Target, a bacterial ubiquitin-like domain-containing protein: MGATRLRVLDISGSRATEVEAPDDVAINRVLTVLIERMNLPLNSPDGQLMSYKLHHRRSGRQLLDHQTLADVGVVDGDELRLQPEITAG

Starting minibinder: HVSEELLEKLMRNIRVFLRRLEREGPRNPRKFMRMFRDMFRGMVRALRKEGLSEEEARRFIEALFEELAQ

Computed backbone of the complex, before any changes:
Amino acid sequence: MGATRLRVLDISGSRATEVEAPDDVAINRVLTVLIERMNLPLNSPDGQLMSYKLHHRRSGRQLLDHQTLADVGVVDGDELRLQPEITAG
Amino acid sequence: HVSEELLEKLMRNIRVFLRRLEREGPRNPRKFMRMFRDMFRGMVRALRKEGLSEEEARRFIEALFEELAQ
């Protein structure tokens, strides 16, 4: 199992978490662990469903839930930005 | 009819909740009951906006919890 060392930043860039993640598991699972580890809210203050996206800084791509780090070409030392998203529906 | 995007968001939030519950639930059960209520209400609201009745939304969410809570 290959592992990639990453820096995960919140939207502000003021909080960073260093993580080591398998490069062959779905991004959805990486997100699950990150949201839990960083203690991020699951609902907005007004009760709307919240979700999060990961943005790969070097490539400028959003990481899609079904992809792996290897699929996108994420390497050691890369930064990912965690972006909150409120579900409008 | 539930969009694939909404389904993925629901499943991820349930997984996060379950992981937190497993880690911290026994130490603070009242906190987790509140978190569950808030999360469930938000999910029902989102599903109703996609056209489900409240009953259909509740059943859909309960089925997801049952599938994901192994």

All structures and binding outcomes below were computed, not measured.

## Variant 1

Due to glutamate in place of Lys9 and lysine in place of Arg12 in the binder, the predicted interaction was severely undermined. Lys9 had formed a salt bridge with target Glu85, while Arg12 had paired with target Asp65 and hydrogen-bonded to target Asn28 and Tyr52. The variant could not be placed reliably, perhaps reflecting charge repulsion and the loss of arginine's branched hydrogen-bonding group.

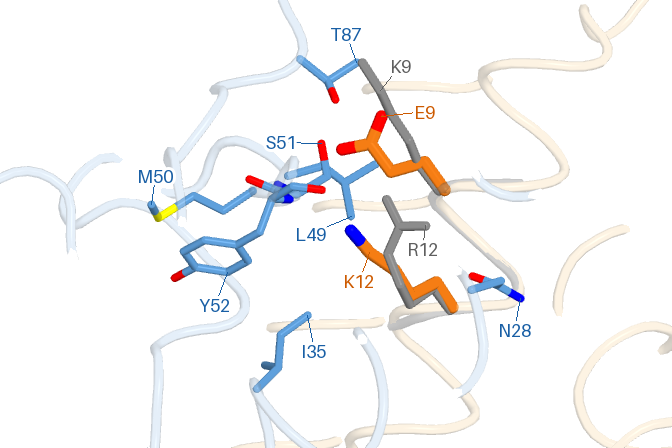
Glu9 and Lys12 overlaid on the earlier pose near target Asn28 and Ser51, with old side chains gray, new ones orange and target residues blue. Throughout, dashed lines are the polar contacts of just the one model drawn; the description keeps to bonds found in a majority of the models.

## Variant 2

Between the running best and a variant with arginine in place of Glu5, alanine in place of Lys9 and isoleucine in place of Asp38, the better predicted binder was the variant, which was carried forward. Arg5 turned a like-charge approach to target Glu85 into a salt bridge, replacing that of Lys9, although it lay near target Lys53. Ile38 packed against target Asn43. No substitution could be credited alone.

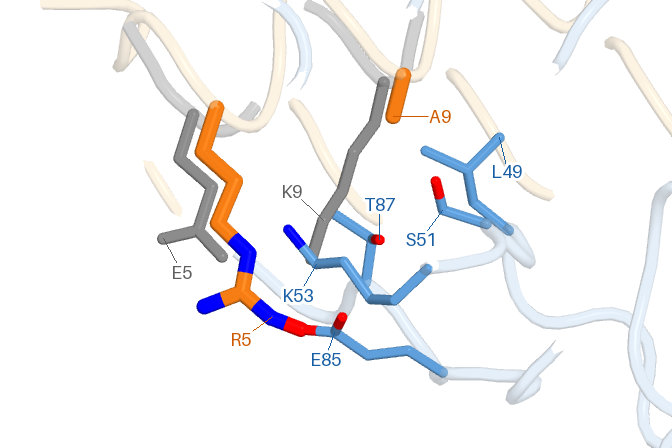
Ala9 and Arg5 with target Ser51, Lys53 and Glu85.

## Variant 3

With asparagine in place of Glu8 and methionine in place of Leu10, predicted affinity rose, and both were kept. Asn8 removed a negative charge beside target Asp65, plausibly easing repulsion. Met10 only grazed target Leu49, against which leucine had packed.

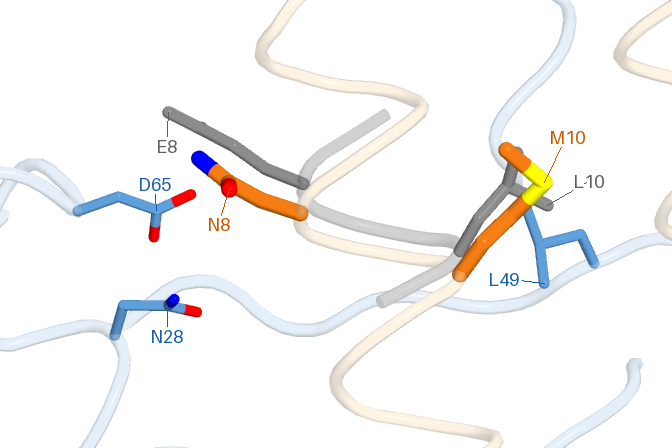
Asn8 and Met10 with target Asn28, Leu49 and Asp65.

## Variant 4

After substitution of tryptophan in place of Ala9, glutamate in place of Ile38 and arginine in place of Lys49, predicted affinity was sharply reduced. No dependable binding mode emerged. Ala9 had lain near target Leu49, Ser51 and Thr87, where an indole ring may not have fitted, though the other substitutions could also have contributed.

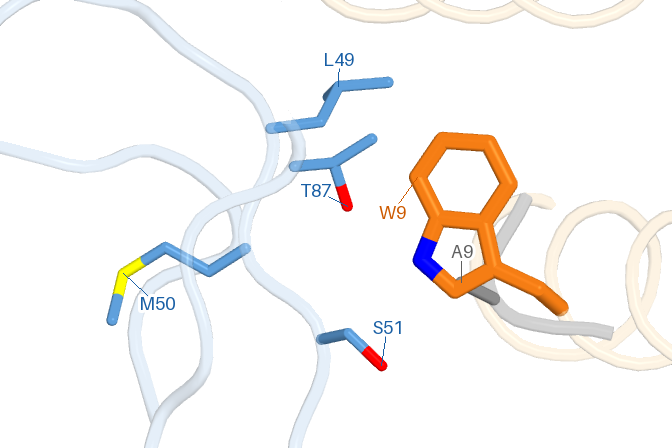
Trp9 with target Leu49, Ser51 and Thr87.

## Variant 5

Glutamine in place of Asn13, glutamate in place of Ile38 and arginine in place of Lys49 were flagged in prediction as probably binding far more loosely than the running best. Asn13 had hydrogen-bonded to the backbone of target Leu42 and Met50, a geometry a longer amide might miss. The complex was uncertain, and the two substitutions shared with variant 4 were also suspect.

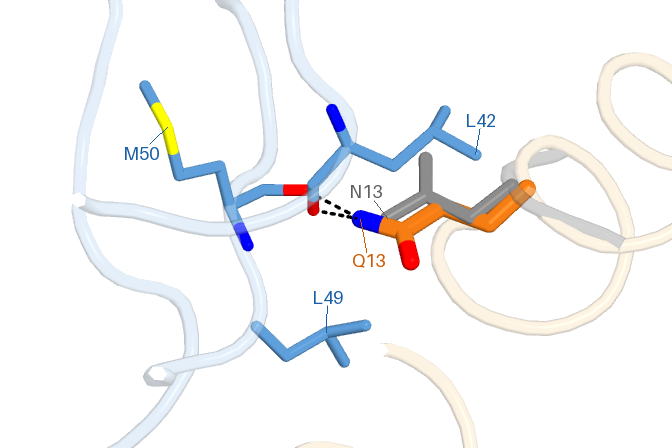
Gln13 with target Leu42, Leu49 and Met50.

## Variant 6

For predicted binding, leucine in place of Val16, alanine in place of Arg20 and glutamate in place of Arg45 were together highly detrimental. Leu16 retained valine's packing partners, whereas Ala20 and Glu45 made no lasting contact. A likely cost was the loss of Arg20's salt bridge to target Glu36 and its hydrogen bonds to the backbone of target Ile35 and Leu40.

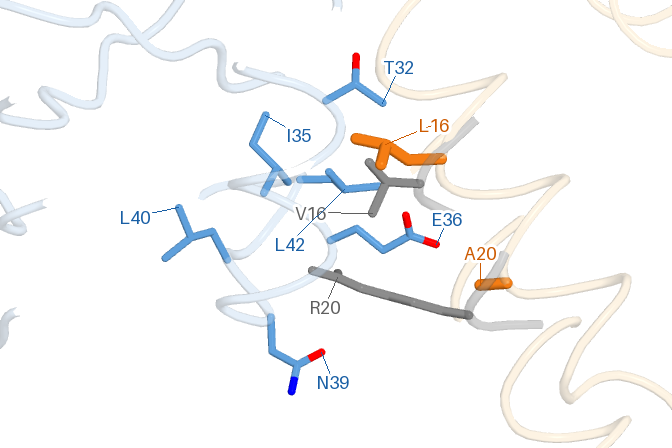
Leu16 and Ala20 with target Ile35, Glu36 and Leu40.

## Variant 7

Due to alanine in place of Arg19 and arginine in place of Ile38, the modelled interaction was undermined. Ala19 gave up most of the packing on target Glu36. Arg38 added hydrogen bonds to target Asn43 and the backbone of target Ser44 and Pro45, but these brought no net benefit.

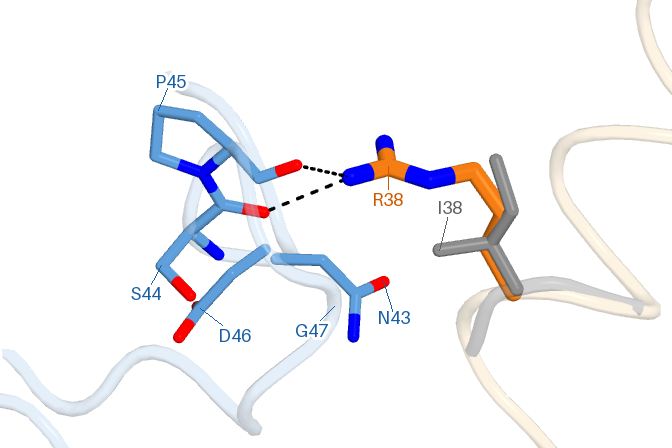
Arg38 with target Asn43, Ser44 and Pro45.

## Variant 8

Of the running best and a variant with lysine in place of Arg5 and alanine in place of Val16, neither was clearly the better predicted binder, so the running best stood. Lys5 preserved the salt bridge to target Glu85. Ala16 barely reached target Ile35 and Leu42, but the binder's Arg12 and Arg20 gained packing there, possibly compensating.

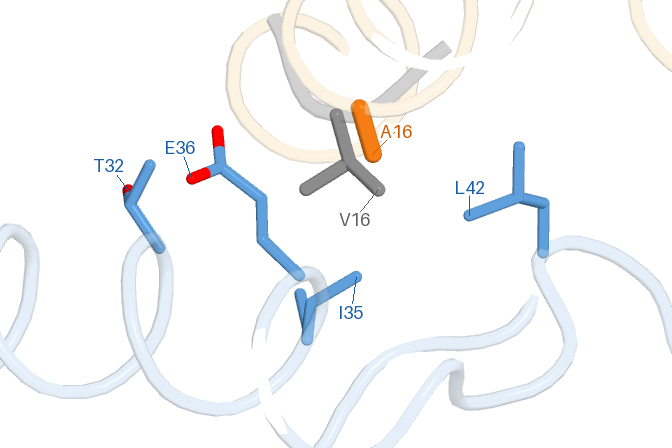
Ala16 with target Ile35, Glu36 and Leu42.

## Variant 9

With methionine in place of Arg5 and glutamate in place of both Ala9 and Arg12, predicted affinity fell steeply. No trustworthy complex was obtained. The cationic partners of target Glu85 and Asp65 were gone, and the new carboxylates probably repelled this acidic surface.

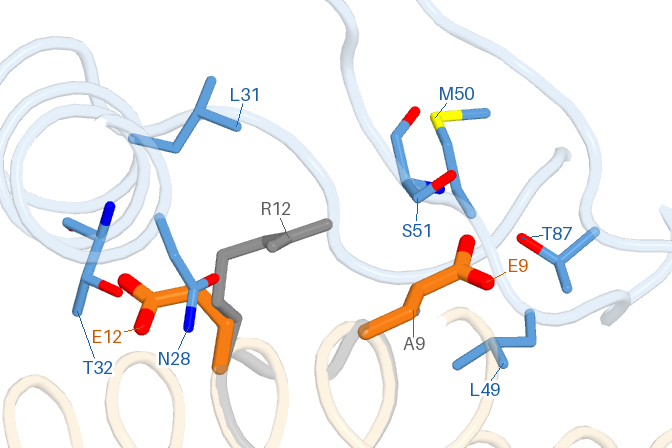
Glu9 and Glu12 overlaid on the earlier pose near target Asn28, Leu31 and Ser51.

## Variant 10

Computed affinity with tyrosine in place of Asn13 and aspartate in place of Ile38 was greatly reduced, and the binder's placement became uncertain. Since the starting design had accommodated Asp38, the likelier cause was Tyr13, whose bulky ring could hardly reproduce asparagine's hydrogen bonds to the target backbone.

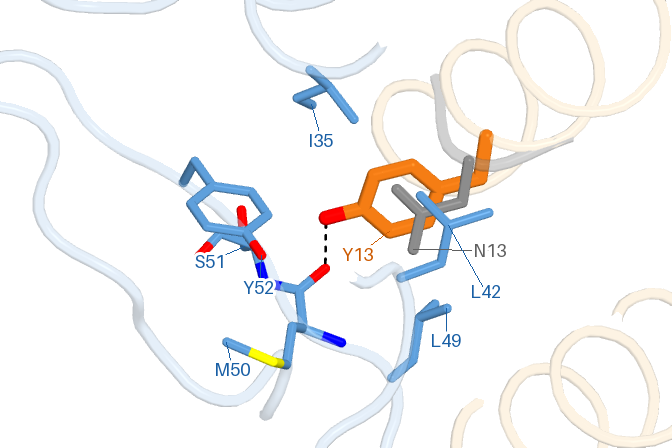
Tyr13 with target Leu42, Met50 and Tyr52.

## Variant 11

The variant with glutamate in place of Arg20 and tyrosine in place of Arg45 was predicted to bind much more loosely than the running best. Tyr45 packed against target Gln48, but Glu20 held none of arginine's contacts. A carboxylate cannot donate hydrogen bonds to backbone carbonyls and would probably be repelled by target Glu36.

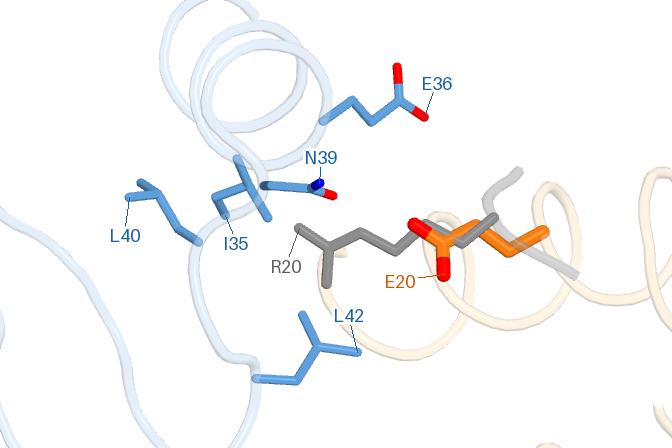
Glu20 with target Ile35, Glu36 and Leu40.

## Variant 12

For modelled binding, glutamate in place of Met11 and glutamine in place of Glu50 were beneficial, and both entered the running best. Glu11 only brushed target Asn28, and Gln50 made no persistent contact. The benefit may have been indirect, as the binder's Asn8 and Arg15 gained packing on target Asn28 and Thr32, respectively.

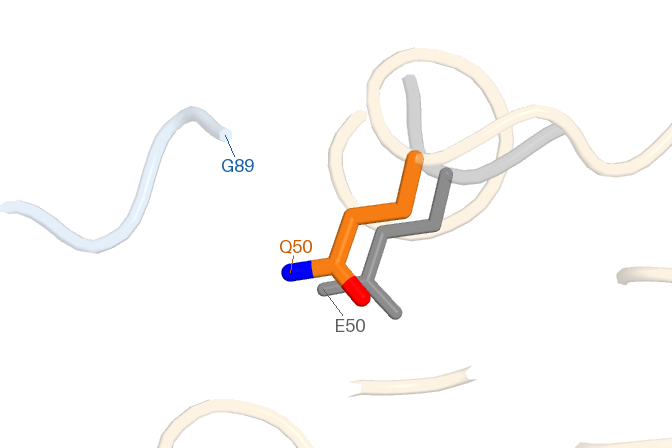
Gln50 with target Gly89.

## Variant 13

Due to isoleucine in place of Val16 and tyrosine in place of Phe17, the predicted interaction was badly undermined. Ile16 exchanged packing on target Glu36 for target Thr32, while position 17 still only skimmed target Leu42. The binder's Arg12 lost its salt bridge to target Asp65, suggesting that the added bulk shifted the helix.

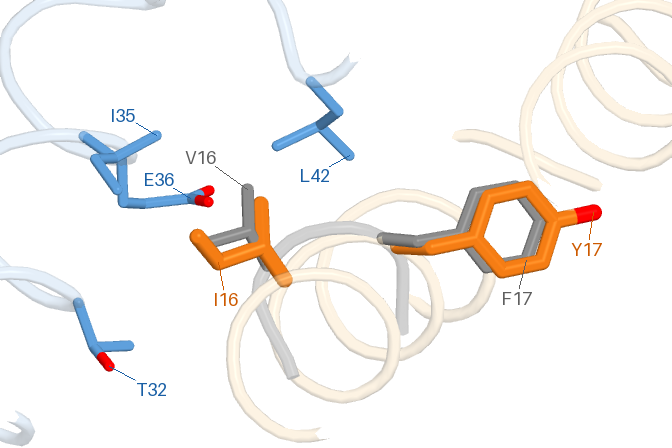
Ile16 and Tyr17 with target Thr32, Ile35 and Leu42.

## Variant 14

Between the running best and a variant with arginine in place of Ile38 and serine in place of Met39, the better predicted binder was the running best. Arg38 again hydrogen-bonded to target Asn43, Ser44 and Pro45, and Ser39 lost only a marginal contact with target Leu42. These contacts did not explain the decline.

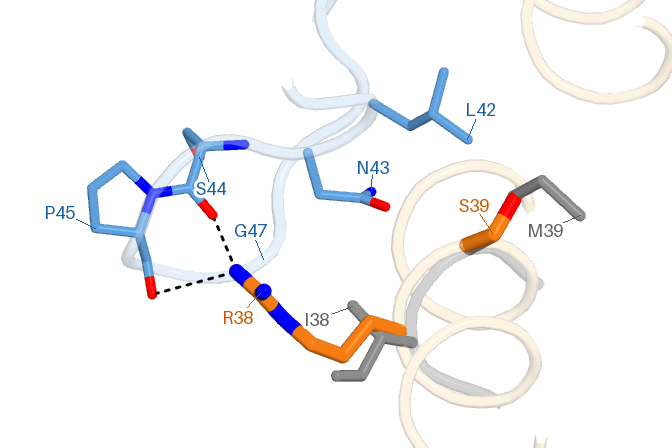
Arg38 and Ser39 with target Leu42, Asn43 and Ser44.

## Variant 15

With glutamine in place of Met35, arginine in place of Ile38 and serine in place of Met39, modelled affinity fell sharply. Gln35 found no stable partner, Arg38 merely packed on target Asn43, and Ser39 scarcely reached it. The binder's Asn13 and Arg20 lost hydrogen bonds to the backbone of target Met50 and Ile35, respectively.

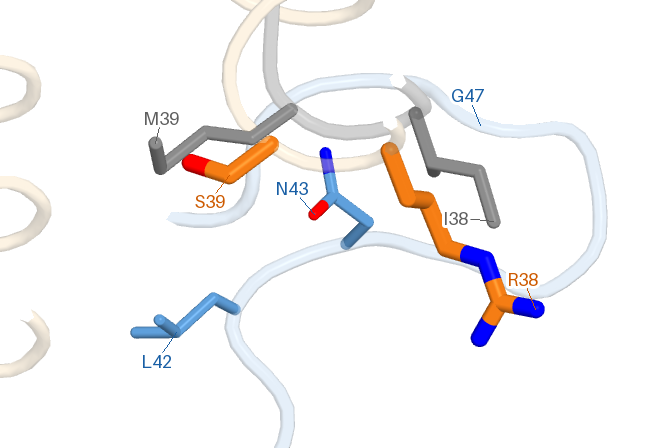
Arg38 and Ser39 with target Leu42, Asn43 and Gly47.

## Variant 16

Predicted affinity with alanine in place of Arg19, glutamine in place of Met35 and serine in place of Met39 was improved, and all three were retained. Ala19 gave up a salt bridge to target Glu36, and the binder's Asn13 again lost its bond to target Met50. However, Gln35 and Ser39 both hydrogen-bonded to target Asn43, and the binder's Asn8 to target Asn28. Each substitution had previously fared poorly alongside Arg38, suggesting that this arginine had been the liability.

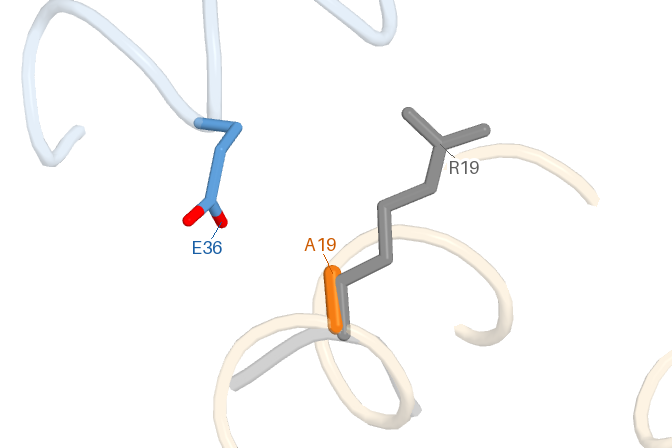
Ala19 with target Glu36.

## Variant 17

Leucine in place of Arg12, lysine in place of Ala19 and leucine in place of Arg45 gave a variant expected to bind far more loosely than the running best. Leu12 still packed on target Leu31 and Ile35 but lost the polar bonds to target Asn28 and Asp65, implying that hydrophobic contact alone was insufficient. Lys19 rested on target Glu36, while Leu45 lost contact with target Gln48.

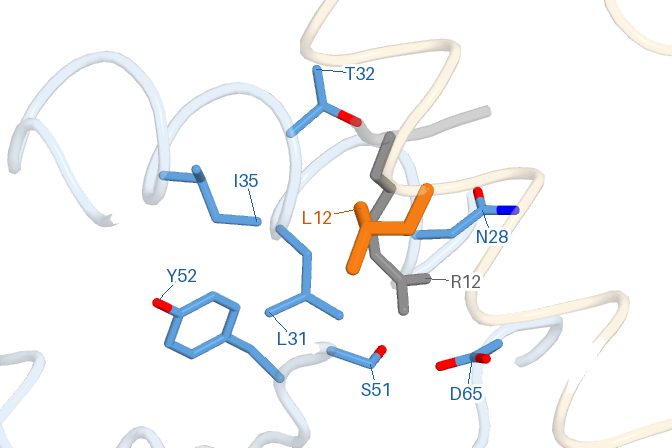
Leu12 with target Asn28, Leu31, Ile35 and Asp65.

## Variant 18

For predicted binding, alanine in place of Leu6, lysine in place of Glu11 and methionine in place of Gln50 were strongly detrimental. Ala6 and Lys11 shed light contacts, and Met50 no longer packed on target Gly89. The binder's Asn8 also lost its hydrogen bonds to target Asn28 and Asp65, so part of the cost may have been indirect.

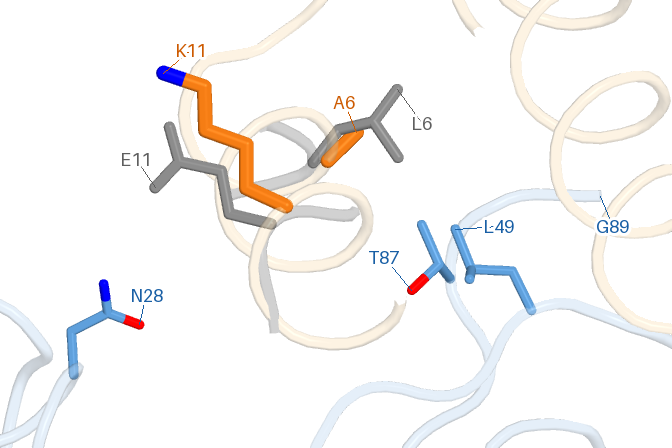
Ala6 and Lys11 with target Asn28, Leu49 and Thr87.

## What the predictions favored

Variant 16 was the overall best, predicted to bind far better than the starting design: HVSERLLNAMERNIRVFLARLEREGPRNPRKFMRQFRISFRGMVRALRKQGLSEEEARRFIEALFEELAQ

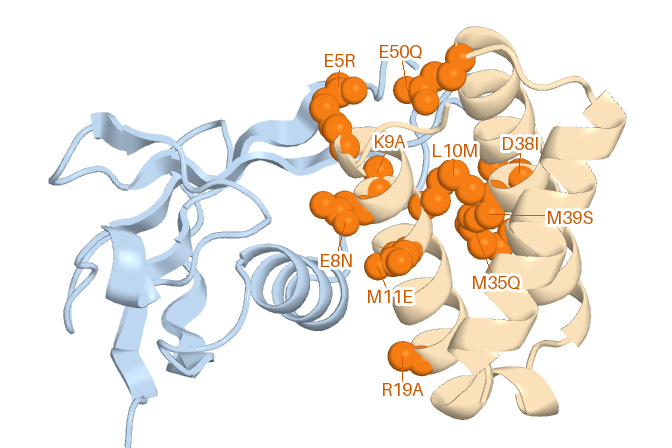
The final complex, with the target pale blue, the binder pale orange and side chains changed from the start as orange spheres.

On the binder's first helix, the predictions favored Arg12 for combining packing with bonds to target Asn28 and Asp65, Asn13 for the backbone of target Leu42, and Arg20 for the backbone of target Ile35 and Leu40. Every variant replacing one of these fared far worse, although each also carried other substitutions. Also favored were a cation at position 5 facing target Glu85, a neutral amide at 8, alanine at 9, and valine or alanine at 16. On the second helix, the preferred arrangement set polar Gln35 and Ser39 and hydrophobic Ile38 around target Asn43.

The predictions argued against carboxylates facing target Glu36, Asp65 or Glu85, against bulkier side chains at binder positions 9, 13 and 16, and against arginine at 38, even when it added hydrogen bonds.